Design review of a minibinder against an oxidoreductase dimerisation domain protein

The target is a pyridine nucleotide-disulphide oxidoreductase dimerisation domain-containing protein from Actinomycetota, and the sequence shown may be a single domain of it.

Target sequence: MRSARATLSHVELLSNGARVVADNIAGNDRTARYEGIPRVVFSDPEVGAVGLTSEQAQQQGLPCTRAEVDLSEAIVRPWTYEKEPRGHLGVLADADRKVLVGAWAVGPQASEWIHSAAVAVREQIPVSRLLEQVAQFPTYNEGWLKAYQQLQM

Starting binder, 94 residues: HSEDEEDDAEIAKLASKLVIKLGYDVDKILDLAIDFYKKRGDEDKIEILERGRKVIVRKLNAVKDPALKRLYIRNFLLAFMGRKKALEFLREYN

Predicted starting complex, target first:
């Protein structure tokens, strides 16, 4: 879990640093576009992220709350997949606006299930609406609901 | 009519029948799945079921609607075993 989160932060720094330098000529819109654009590392396990990191949210002074989920403890899908299941996800929400501002995912096929969080961040879907969603069983997407339920708002 | 469509229909029927026969007892279903893989020497599948039993049982027992619980147990078997092995399992234990 800590290693997986450290891996995600490392990937974001390397990828964003190189691309931010290359794209700064186009103007300041690059930062806003990162909030809605998912990023993926096709490693084993895969890593996905969208929106702000906790550090970026702190730098912006946002009143954020965070939730993290160990998927092998919280949902069934890891136990249909491998003997030593790996899986972690987390979300970052703006507590005043009640919307997601960031999300990350680590695990098998995280490139696929990060998509629902990417839509939520991009479209600024209220957390109250995200709590109403039902994921297919058994999928990794069930983990997002667990994260939303843990958010302190 | 494809063979996959006929197998899927049979899986749905046999899974529902097995779940009803076992009184919706998820632990009994897992015991049969463990027995199935013991006969086949698949120690990895057995270990997954043993290590994940607590999470699997807790999540499936939280389902209150019987029709939904039957669907979720079927989906678990399909996700865990794959279509061919799930059909073989269901035929063997019905």
């Amino acid at each position: 879990m800590r290693s997986a989160r450290a891996t995600l932060s490392h990937v974001e720094l390397l990828s964003n640093g190189a691309r931010v330098v290359a794209d700064n000529i186009a103007g300041n819109d690059r930062t806003a576009r990162y909030e809605g654009i998912p990023r993926v590392v096709f490693s084993d396990p895969e890593v996905g992220a969208v929106g702000l990191t906790s550090e970026q949210a702190q730098q912006q002074g946002l009143p954020c709350t965070r939730a993290e989920v160990d998927l092998s403890e919280a949902i069934v899908r890891p136990w249909t997949y491998e003997k030593e299941p790996r899986g972690h996800l987390g979300v970052l929400a703006d507590a005043d606006r009640k919307v997601l501002v960031g999300a990350w995912a680590v695990g098998p096929q995280a490139s696929e299930w990060i998509h629902s969080a990417a839509v939520a961040v991009r479209e600024q879907i209220p957390v109250s609406r995200l709590l109403e969603q039902v994921a297919q069983f058994p999928t990794y997407n069930e983990g997002w609901l667990k994260a939303y339920q843990q958010l302190q708002m | 009519h494809s063979e996959d469509e006929e197998d899927d229909a049979e899986i749905a029927k046999l899974a529902s029948k097995l779940v009803i026969k076992l009184g919706y007892d998820v632990d009994k279903i897992l015991d049969l799945a463990i027995d199935f893989y013991k006969k086949r020497g698949d120690e990895d599948k057995i270990e997954i079921l043993e290590r994940g039993r607590k999470v699997i049982v807790r999540k499936l027992n939280a389902v209150k609607d019987p029709a939904l619980k039957r669907l979720y147990i079927r989906n678990f078997l399909l996700a865990f075993m794959g279509r061919k092995k799930a059909l073989e399992f269901l035929r063997e234990y019905n």

The site comprises a largely helical stretch of the target from S72 to P85, a loop carrying F137 and P138, and K146 on another helix. The binder meets it with helices 3 and 4. Every structure and every effect on binding described here is computed, not measured. Each variant is built on the current lead, meaning the best design so far, and compared with it. All changes are to the binder.

1. F76->N puts a small amide in place of a helix 4 ring that rests on target V76 and T80. With this change, the predicted interaction is severely undermined, and the starting design remains the current lead. The variant cannot be placed reliably on the target, so its contacts are unknown. The likely cause is the loss of a large nonpolar group from the heart of the interface.

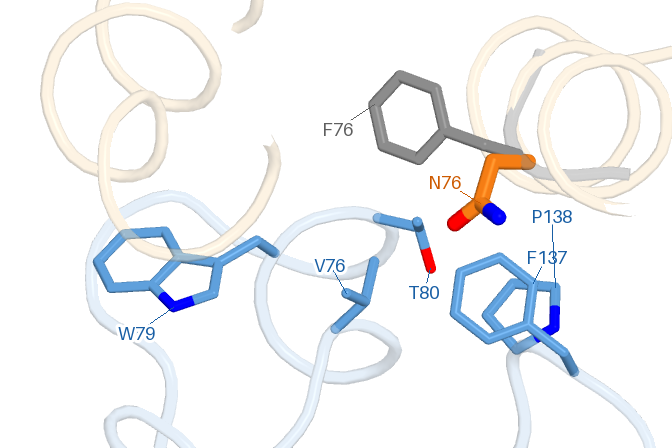
F76->N, with the variant laid onto the earlier pose, shows the old side chain in gray, the new one in orange, and target V76, W79, T80, F137 and P138 in blue. In every panel, a dashed line is a polar contact in that particular model; some don't hold up in repeat predictions, and the text doesn't count them.

2. I56->N replaces a helix 3 side chain lying against target W79. The variant should bind about as well as the current lead and is not kept. N56 only grazes target V76 and W79, while binder E47 loses its salt bridge to target K83 and binder I48 leaves target E82. These contacts appear dispensable.

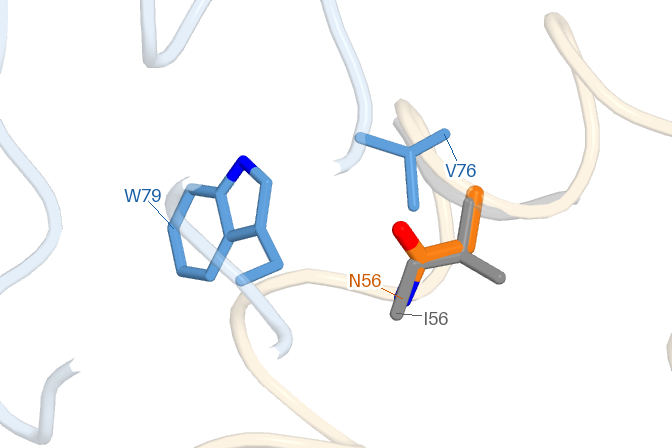
I56->N is shown beside target V76 and W79.

3. V55->A/R58->A shortens two helix 3 residues: V55 sits against target E73 and W79, and R58 hydrogen-bonds to the E73 backbone. In the prediction the pair hurts binding, and it is dropped. A55 merely brushes the target and A58 has no stable contact; the binder's E47 salt bridge also goes. Lost packing, the lost hydrogen bond or both could be responsible.

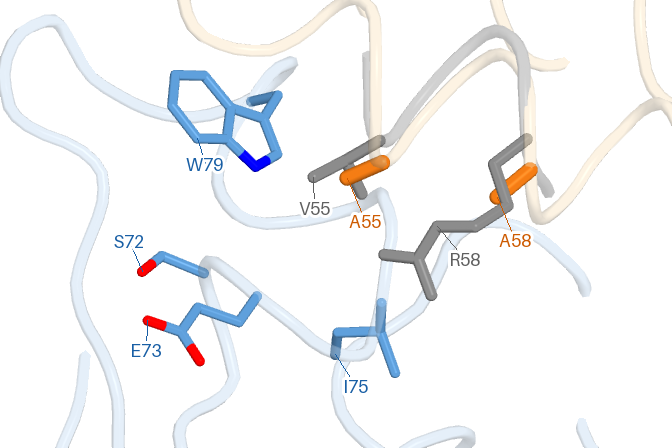
V55->A/R58->A is shown with target S72, E73, I75 and W79.

4. D44->N/Y72->W neutralises a salt-bridge partner of target K83 and enlarges a ring that leans on target F137. Predicted affinity is essentially unaltered, so the current lead stands. N44 hardly reaches K83, W72 still meets F137, and binder R51 gains contact with K83. The salt bridge may matter little, although the two changes could offset each other.

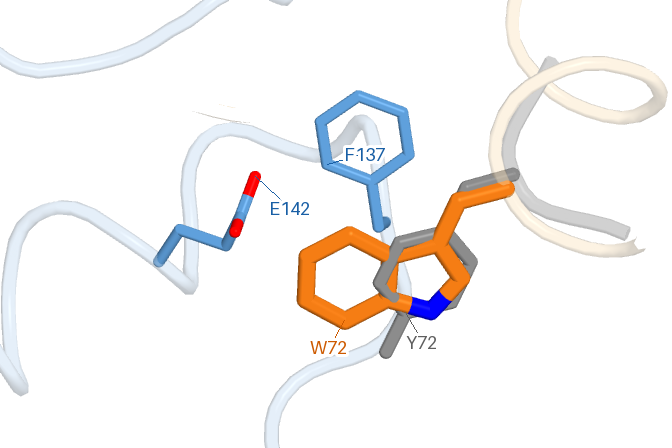
Y72->W is shown with target F137 and E142.

5. G23->N/V55->L alters a loop residue with no stable target contact and lengthens the side chain lying on target E73 and W79. Adding these changes is expected to make binding tighter, and the variant becomes the current lead. L55 keeps both partners and N23 stays off the target. Several contacts disappear, including binder R58's hydrogen bond, so the contacts do not explain the gain, and neither change can be credited alone.

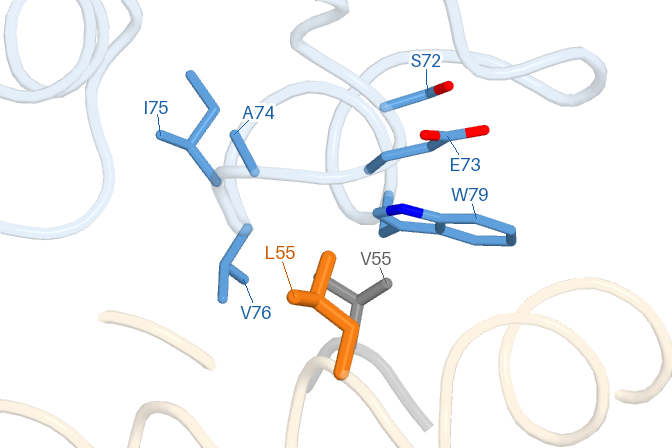
V55->L is shown with target S72 through V76 and W79.

6. K59->E reverses the charge of a helix 3 residue that touches target V76 and lies near target K146. The substitution enhances predicted affinity and is carried forward. E59 retains the V76 contact and forms a salt bridge with K146, so the gain probably comes from turning repulsion into attraction. Binder R58 also recovers its hydrogen bond, and binder L55 and N75 add packing against target A74 and F137, respectively.

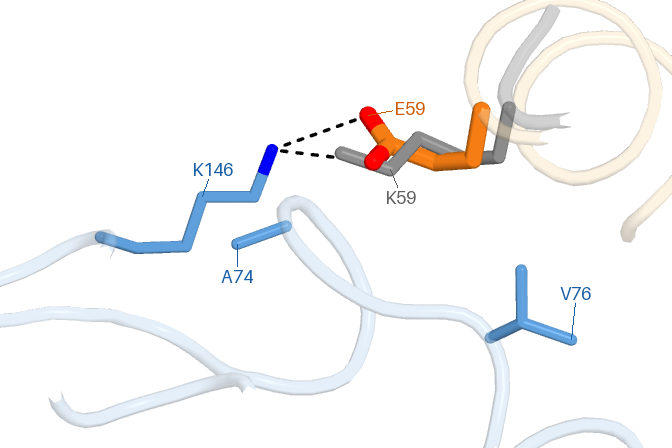
K59->E is shown with target A74, V76 and K146.

7. D35->E lengthens an acidic helix 2 residue that has no lasting contact with the target. The modelled interaction is essentially undisturbed, and the change is not kept. E35 also stays clear of the target, which likely explains the result. Binder R58 now lies near the like charge of target K146, without evident cost.

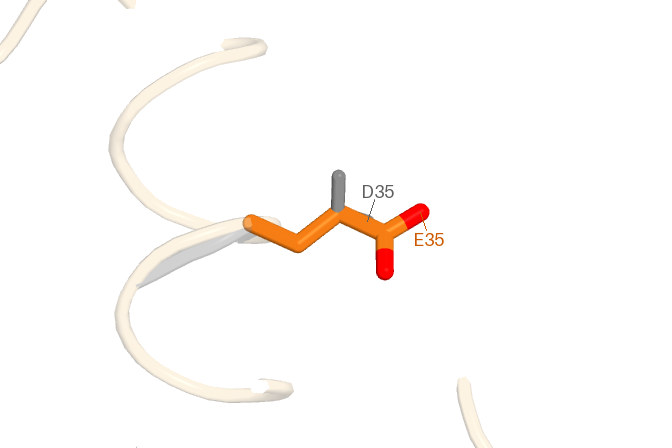
D35->E is shown with the old binder laid onto the new pose and no target residue near enough to draw.

8. L55->F/F76->M introduces a ring where leucine meets target E73, A74, I75 and W79, and removes the ring on target V76 and T80. This variant should bind far less tightly than the current lead and is discarded. F55 keeps leucine's partners and adds target V76, but binder R58 loses its hydrogen bond and M76 only skims the surface. Flexible methionine may fill the space poorly, and the bulk of F55 may disturb R58.

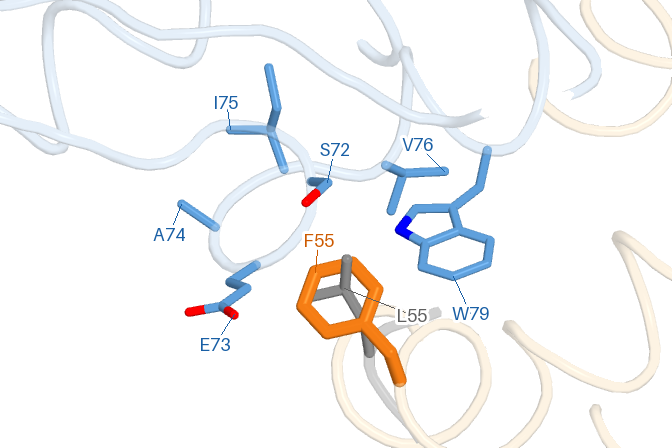
L55->F is shown with target S72 through V76 and W79.

9. I56->T/F76->M pairs the same methionine with a smaller, polar residue at position 56, where isoleucine lightly touches target V76 and W79. The combination is computed to hurt binding and is set aside. T56 grazes target V76, while M76 leaves V76 and T80 and just reaches target F137 and P138. Binder L55 also slips off target W79. Since position 56 tolerates asparagine in variant 2, the missing ring is the likelier cause.

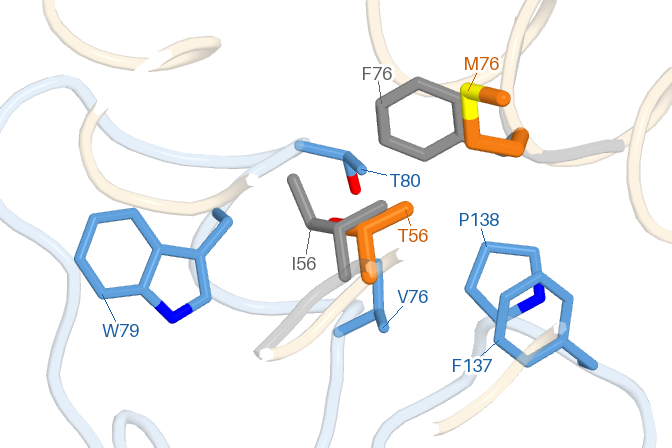
I56->T/F76->M is shown with target V76, W79, T80, F137 and P138.

10. L55->Y/E59->A replaces the leucine on target E73, A74, I75 and W79, along with the glutamate that touches target V76 and pairs with K146. Predicted affinity is compromised, and the current lead stays. Y55 holds only E73 and W79, while A59 scarcely meets V76 and cannot form a salt bridge. Both the lost charge pair and a poorer fit of the ring are plausible causes.

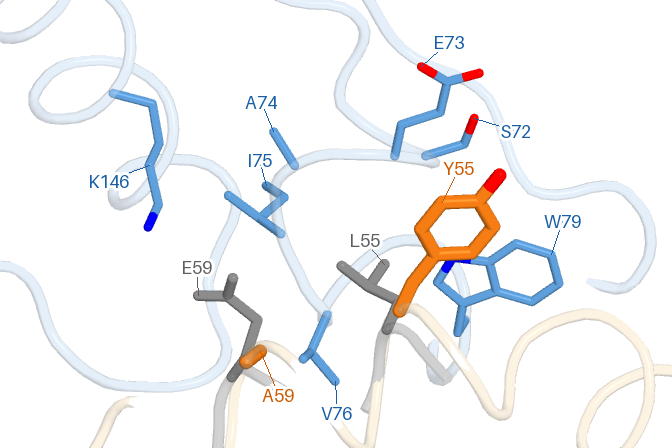
L55->Y/E59->A is shown with target S72 through V76, W79 and K146.

11. L55->V/R74->K returns that same leucine to valine and swaps a basic helix 4 residue that has no stable target contact. Together they are predicted to make binding tighter, and both enter the current lead. V55 sits against target E73, I75 and W79, K74 stays off the target, and binder R58 adds a hydrogen bond to the backbone of target A74. Valine may leave R58 more room, but the opposite swap accompanies a gain in variant 5, so its advantage over leucine is uncertain.

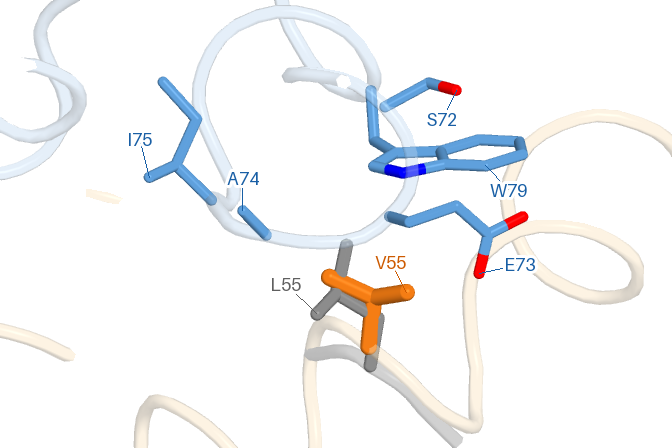
L55->V is shown with target S72 through I75 and W79.

12. V19->I/D27->H changes residues in helices 1 and 2, neither of which engages the target. The substitutions are roughly neutral for predicted affinity and are not kept. The new side chains also lack stable target contacts, consistent with an unchanged interface.

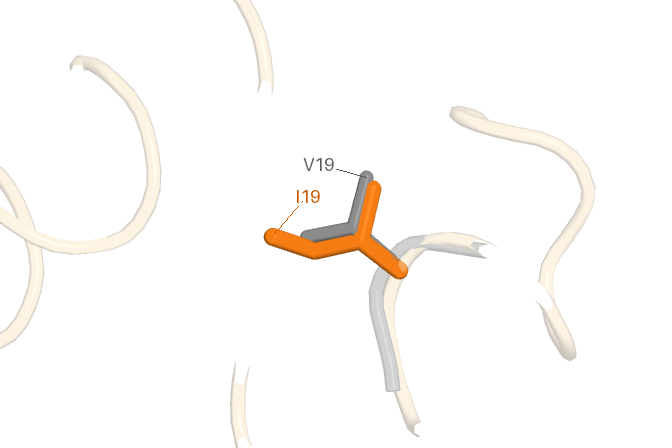
V19->I is shown with no target residue close enough to draw.

13. I46->V/R91->K makes conservative changes in helices 3 and 5, at positions without a steady target partner. They leave the computed interaction much as it is, and the current lead is retained. Neither new residue engages the target; position 46 presumably faces away despite lying on a binding helix.

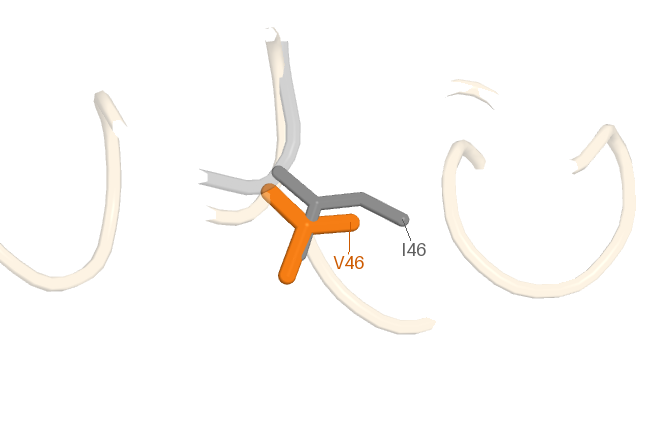
I46->V is shown with no target residue in drawing range.

14. E59->D/Y72->V shortens the acid that meets target V76 and K146 and removes the ring resting on target F137. The variant is expected to bind less tightly than the current lead and is dropped. D59 still touches V76 but loses the salt bridge, V72 still touches F137, and binder I56 leaves target W79. Aspartate is probably too short to reach K146, though the smaller residue at 72 may contribute.

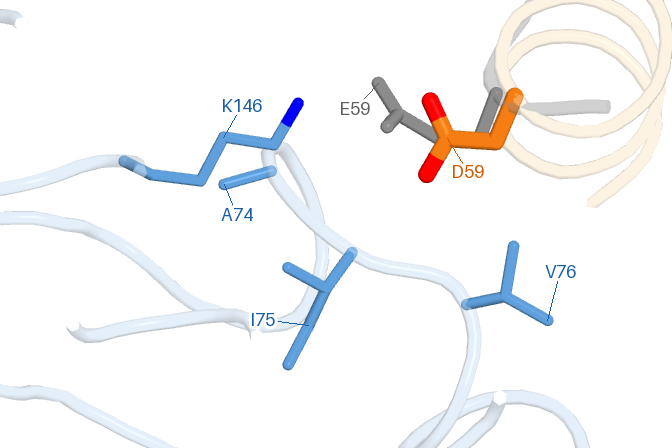
E59->D is shown with target A74, I75, V76 and K146.

15. L71->I/F80->H alters two helix 4 residues: L71 has no stable target contact, and F80 lies against target T80. Modelled binding suffers, so neither change is kept. I71 stays off the target, while H80 keeps the T80 contact and hydrogen-bonds to its backbone. Binder E47 gains a salt bridge to target K83, but binder R58 loses its bond to target A74. The new polar contacts may not repay that loss or the cost of burying a more polar ring, and an effect of I71 cannot be excluded.

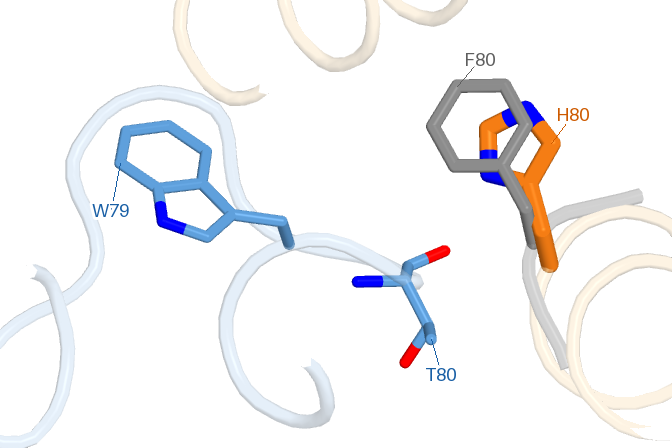
F80->H is shown with target W79 and T80.

The best design overall is variant 11, which differs from the start by G23->N/K59->E/R74->K. It is predicted to bind far better than the starting design, with a confidently modelled interface.

Final binder: HSEDEEDDAEIAKLASKLVIKLNYDVDKILDLAIDFYKKRGDEDKIEILERGRKVIVRELNAVKDPALKRLYIKNFLLAFMGRKKALEFLREYN

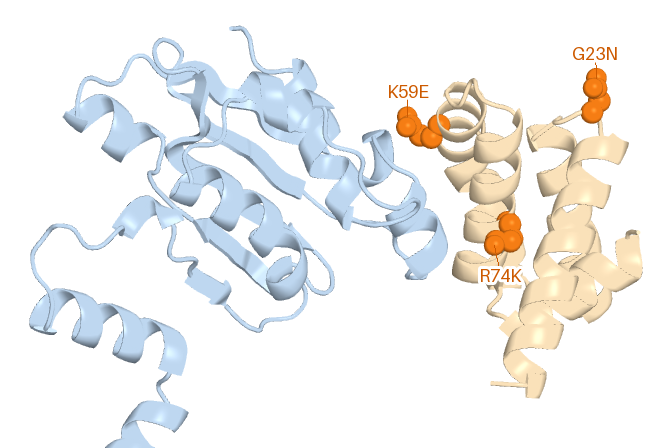
The whole final complex shows the target in pale blue, the binder in pale orange, and side chains that differ from the start as orange spheres.

The predictions favor a nonpolar core on binder helix 4, above all F76 against target V76 and T80. Beside it, binder A79 and F80 cover T80, while L60, Y72 and N75 surround target F137; tryptophan also appears acceptable at 72. On helix 3 they favor glutamate at 59, with the charge and reach to pair with target K146, valine or leucine at 55 against target E73 and W79, and arginine at 58 to bond with the backbone of target E73 and A74. Binder positions 44 and 56 look more forgiving, and N23 and K74 are carried along without a demonstrated role.

The clearest things to avoid, by these predictions, are a small polar residue at binder position 76 and lysine at 59. Methionine at 76, alanine or an aromatic ring at 55, alanine at 58, shorter residues at 59, valine at 72 and histidine at 80 are also suspect, though each appears only alongside another change.